# Fitting a minibinder to phosphopantetheine adenylyltransferase

A protein surface that mixes greasy side chains, charges and polar backbone poses an awkward chemical problem: a binder has to cover the first without stranding the others away from water. The target here was bacterial phosphopantetheine adenylyltransferase, an enzyme of coenzyme A biosynthesis.

Target sequence: MNTALYPGTFDPVHNGHIDLLRRASRTFDRIIVGVARSQTKGALFPLEDRLEMAREATAHLPAVEVKSFKGLLVNAFAEMEADVVIRGVRLFQDFEYEYQMALMNRRLSPEFDVMFLMPSADFLSVSSTLIKDIHRHGGDVSALVPACVTQRLGPAPQEEG

Starting binder, 89 residues: NREEAIEAVRKAMREAILQIKKEINSDRIKVEIEKNRAVAEFGDSRIELSFDEDDFPLRVKITGDNEELYKAFAKPFKQLMKVYQKAQR

All structures and outcomes below came from computational prediction, and none was confirmed by experiment. The starting design had no reliably predicted position on the target. Each trial made one swap in the running best.

## The binder's second helix

Trial 1 was Y70W, and engagement with the target likely remained steady. Neither tyrosine nor the larger tryptophan gave a trustworthy complex, so there were no contacts to interpret, and Y70 stayed.

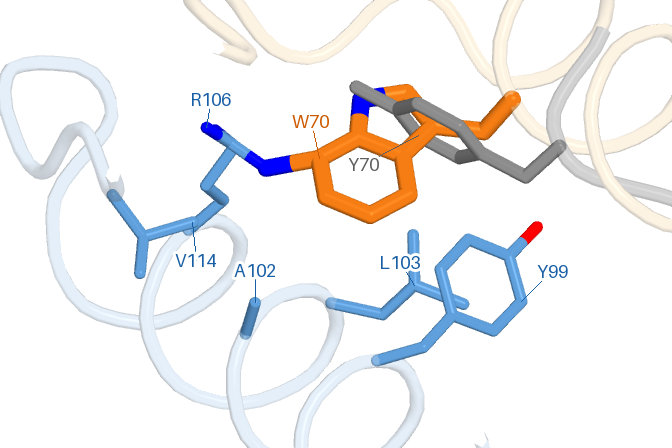
Y70W near target Y99, L103 and R106, with the old side chain in gray, the new one in orange and target residues in blue. Only one of the repeated predictions is pictured each time, with dashes for its possible hydrogen bonds; the text follows the consensus of the predictions, so the two can differ.

In trial 2, F73V kept the predicted strength of the running best. Trading a ring for a small branched side chain left the docking just as uncertain, and the swap was set aside.

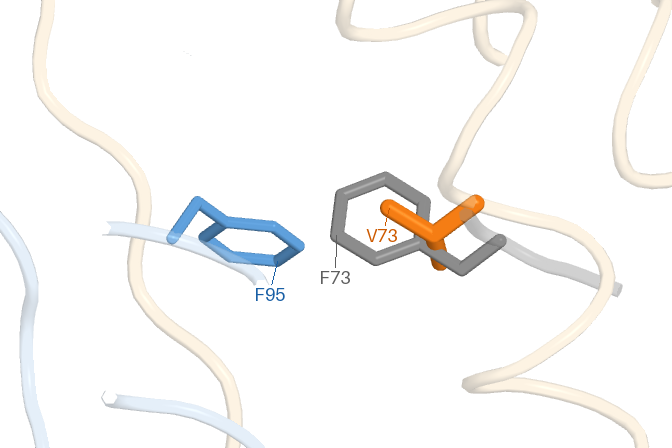
F73V beside target F95.

In trial 3, the predicted effect of Q88Y was neutral, and it was not adopted. The binder still had no settled placement, so this said little about what position 88 would prefer in a formed interface.

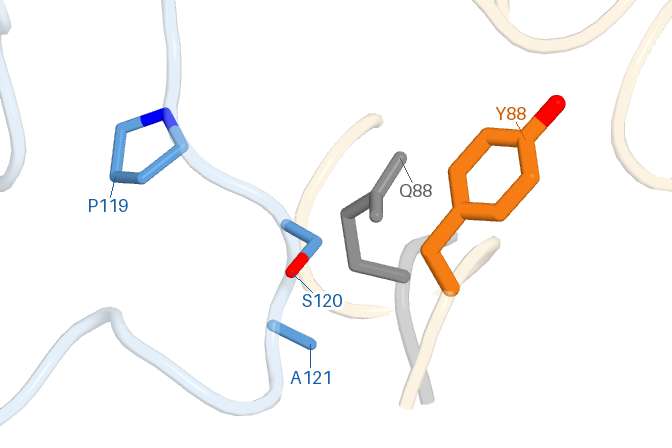
Q88Y with target P119, S120 and A121.

## The fourth strand and the neighboring helix

Trial 4, P57F, showed greatly improved predicted binding and became the running best. The binder now docked convincingly, with F57 in its fourth strand lying against target R23 and L117. A phenyl ring can cover both a leucine and the aliphatic stem of an arginine. Removing proline, which lacks a backbone NH and fits strands poorly, may also have helped this strand settle against the target.

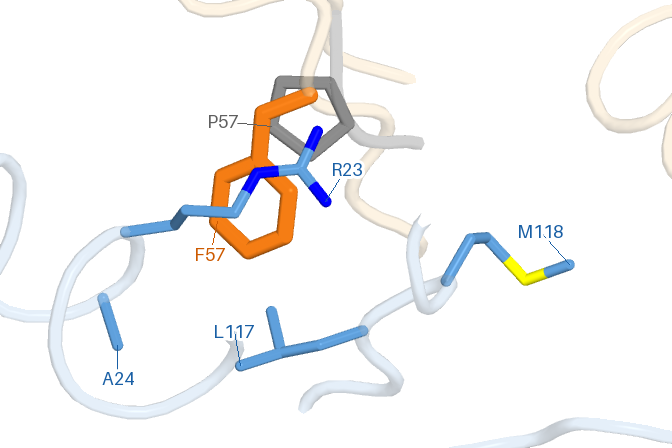
P57F among target R23, A24, L117 and M118.

With Y84K in trial 5, engagement likely faded, and the swap was dropped. Y84, in the second helix, had rested on target M118 and hydrogen-bonded to its backbone. Lysine still touched M118 but bonded to the backbone of P119 instead, while binder D55 gained contact with target R23. A flexible, charged chain was probably a poorer cover for methionine than the ring.

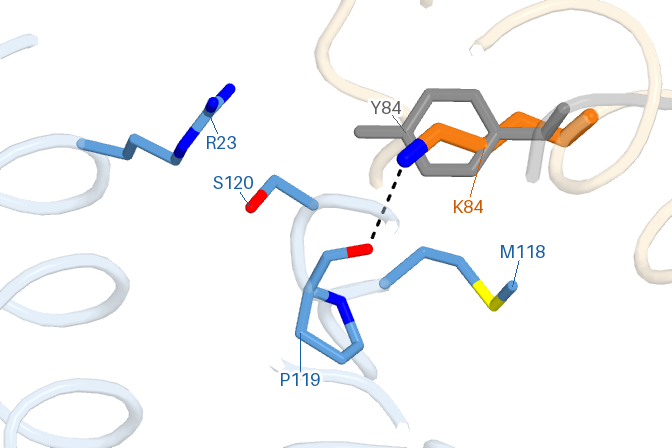
Y84K with target M118, P119 and S120.

In trial 6, K78V lost predicted strength against the running best, so K78 stayed. Both side chains lay against target F92, but with valine, binder M81 lost its own contact with that ring. Lysine's long hydrocarbon stem may have suited this spot better than a short, β-branched residue, which is also less comfortable in a helix.

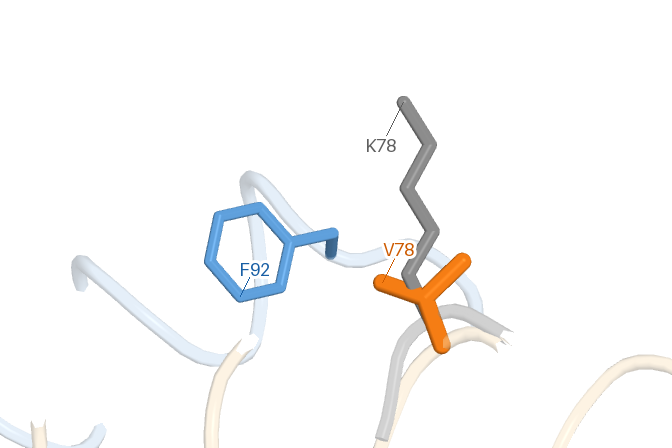
K78V beside target F92.

## The amino terminus

The predicted effect of N1S in trial 7 was neutral. Neither asparagine nor serine made lasting contact with the target from this end of the chain, and the running best was unchanged.

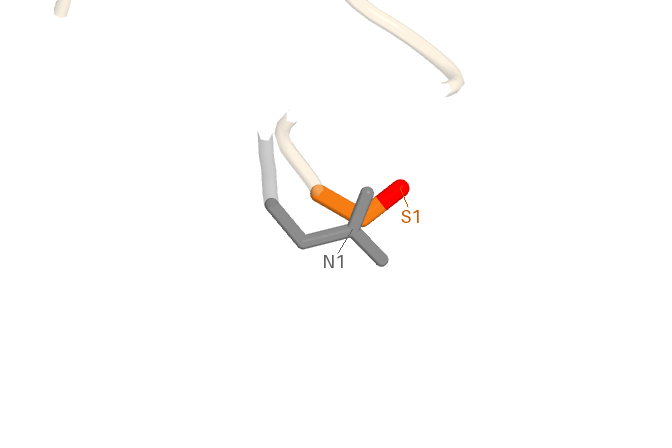
N1S, with no target residue close enough to be drawn.

## The helix face and the target's flanking residues

Trial 8, A74L, showed a large improvement in predicted binding and was carried forward alongside P57F. Alanine had only grazed target F92, whereas leucine reached both F92 and F95. Binder D55 also picked up contact with target R23. Leucine is at home in a helix, and it plausibly filled space beside the aromatic rings that a methyl group had left empty.

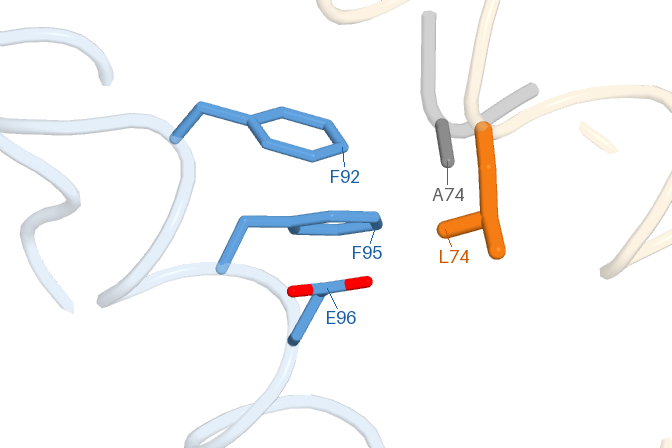
A74L with target F92, F95 and E96.

With Q88N in trial 9, engagement likely weakened. Q88, near the end of the second helix, had lain along target S120 and A121 and hydrogen-bonded to the A121 backbone. Asparagine kept S120, lost A121 and bonded to the P119 backbone instead. The same amide on a shorter stem apparently could not reach as far along the loop, and glutamine was retained.

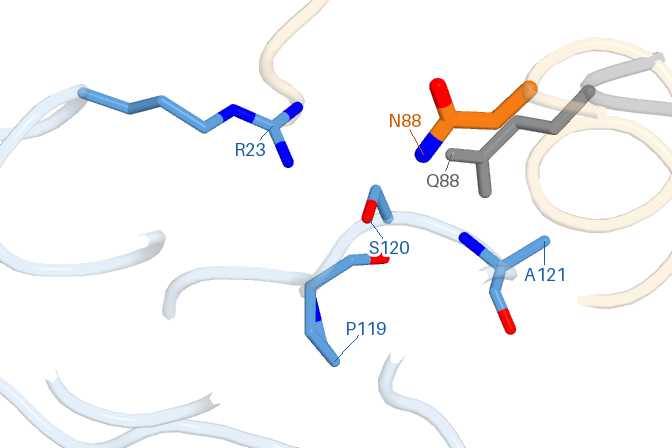
Q88N with target P119, S120 and A121.

In trial 10, G64Y gave up predicted strength against the running best and was discarded. The backbone of G64, in a binder loop, had hydrogen-bonded to target R106. Tyrosine merely brushed that arginine, and a new salt bridge from binder D65 to R106 did not make up the difference. The loop may have depended on a backbone shape that glycine adopts more easily.

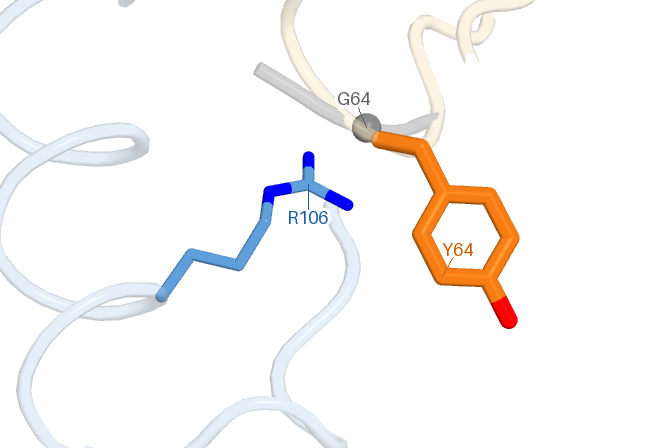
G64Y beside target R106.

## The strand pairing and its surroundings

The predicted effect of V60L in trial 11 was positive, and it joined P57F/A74L in the running best. Both residues kept the backbone hydrogen bonding between the binder's fourth strand and target F116. The side chain changed partners, however: valine had leaned on target M118, while leucine met F95 and F116. Its extra reach probably tied the paired strands more closely to the aromatic patch.

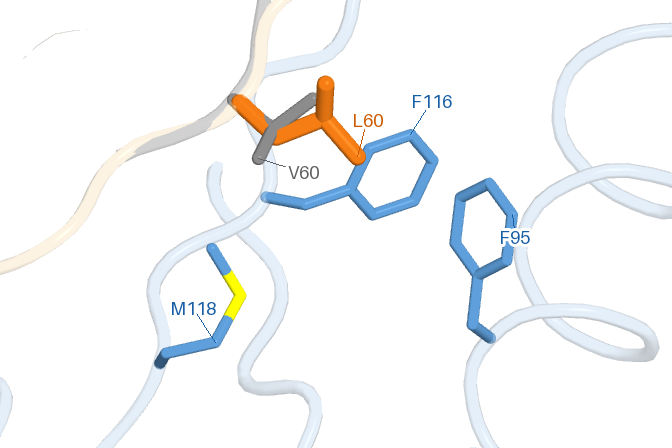
V60L among target F95, F116 and M118.

Trial 12, D52Y, showed reduced predicted binding and was not kept. D52, in the third strand, had formed a salt bridge with target R26. Tyrosine only skimmed R26 and T27, and the bridge from binder D55 to target R22 disappeared too. A neutral ring was evidently a poor substitute for a carboxylate facing this arginine-rich helix.

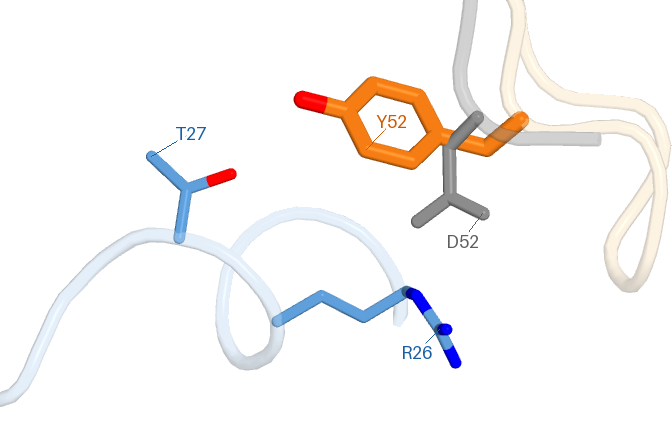
D52Y with target R26 and T27.

With F57Q in trial 13, engagement likely declined, so F57 stayed. Glutamine preserved the contacts with target R23 and L117 and added hydrogen bonds to R23 and the M118 backbone. Binder Q88 also gained one to the target P119 backbone. Polar groups must give up water to make such bonds, and these seemingly did not repay the loss of the ring's nonpolar surface.

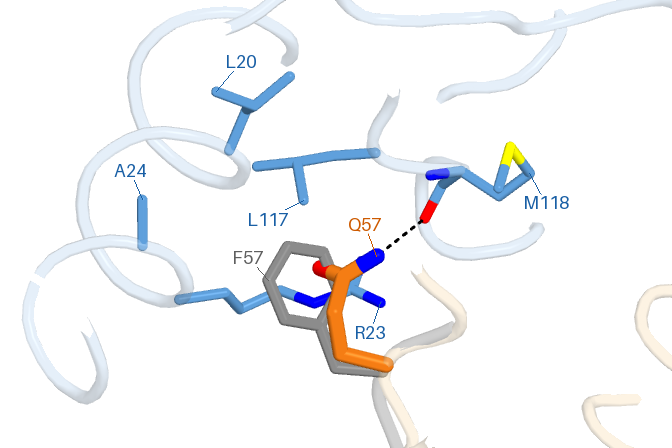
F57Q among target R23, L117 and M118.

## The aromatic patch

In trial 14, F77I lost predicted strength against the running best and was dropped. From the second helix, F77 had spanned target F92, F95 and M118, but isoleucine reached only F95. Binder Y70 and L74 also lost touch with F95, although L60 gained M118. Hydrophobicity alone seemed insufficient here, and the broad ring probably helped seat its neighbors.

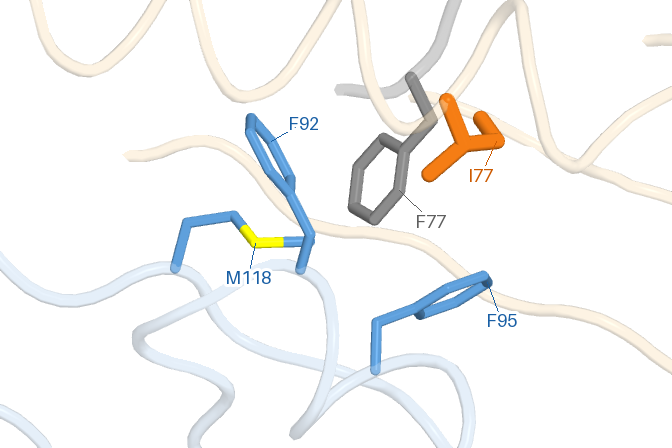
F77I with target F92, F95 and M118.

The predicted effect of K78R in trial 15 was neutral, and lysine remained. Arginine lay against target F92 just as lysine had. Taken with the valine result, this suggested that a long, basic side chain suited the position, whichever group it ended in.

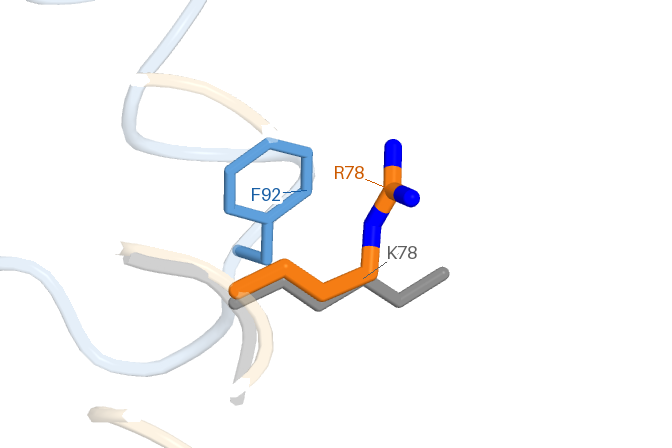
K78R beside target F92.

## The arginine-bearing helix and the periphery

Trial 16, F57W, showed sharply reduced predicted binding and was rejected. Tryptophan kept target R23 and L117, added A24 and hydrogen-bonded to the M118 backbone, so the contacts alone did not explain the drop. The indole may have been too bulky to sit there without disturbing the fit. Of the residues tried at 57, phenylalanine appeared to balance size and nonpolar character best.

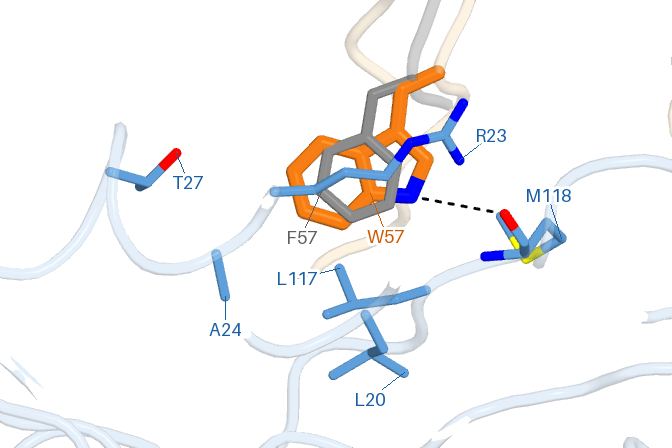
F57W among target R23, A24, L117 and M118.

With D52F in trial 17, engagement likely faded, and aspartate stayed. The salt bridge to target R26 was lost, and phenylalanine found no stable partner. Both aromatic swaps here therefore pointed to the negative charge as the useful feature.

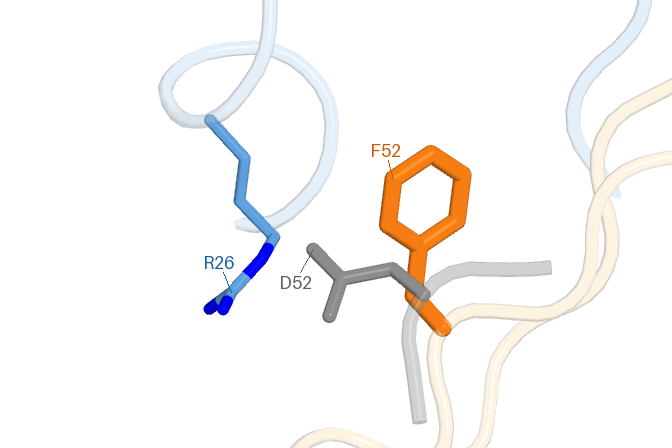
D52F beside target R26.

In trial 18, V83I matched the predicted strength of the running best and was not adopted. Although this position belonged to the second helix, neither side chain held any contact with the target.

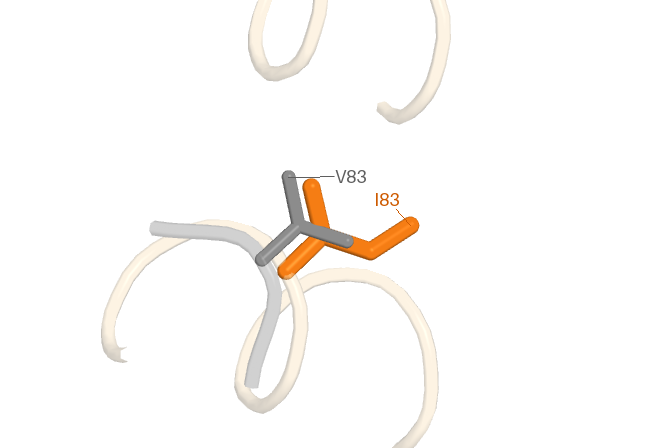
V83I, with no target residue near enough to be drawn.

## What the target wants

The best design overall was P57F/V60L/A74L, which had a confidently modelled interface and far better predicted binding than the start.

Final sequence: NREEAIEAVRKAMREAILQIKKEINSDRIKVEIEKNRAVAEFGDSRIELSFDEDDFFLRLKITGDNEELYKAFLKPFKQLMKVYQKAQR

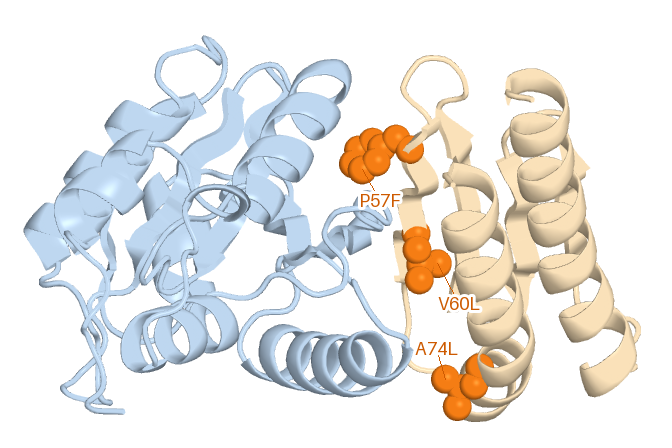
The final complex, with the target in pale blue, the binder in pale orange and the side chains changed by P57F/V60L/A74L as orange spheres.

The predictions favored a binder strand paired with the target's own, through backbone hydrogen bonds from binder L58 to target M118 and from binder L60 to target F116. On that strand they preferred phenylalanine at 57, against target R23 and L117, and leucine at 60, reaching target F95. On the adjoining helix, they favored leucine at 74 and phenylalanine at 77 over target F92 and F95, a long basic residue at 78, and tyrosine at 84 on target M118. Binder I62, Y70, F73 and M81 completed the modelled hydrophobic face, though their preferences in the docked complex went untested.

Around the rim, the predictions favored aspartate at 52 facing target R26, glycine at 64 beside target R106, and glutamine at 88 reaching the target A121 backbone. Salt bridges from binder D55 to target R22 and from binder K61 to target D113 also appeared in the final model.

The changes to avoid, on these predictions, were proline, glutamine or an oversized ring at 57, smaller side chains at 77, 78 or 88, lysine at 84, and aromatics at 52 or 64. Conservative swaps away from the interface made no appreciable difference, and extra contacts did not by themselves mean better predicted binding.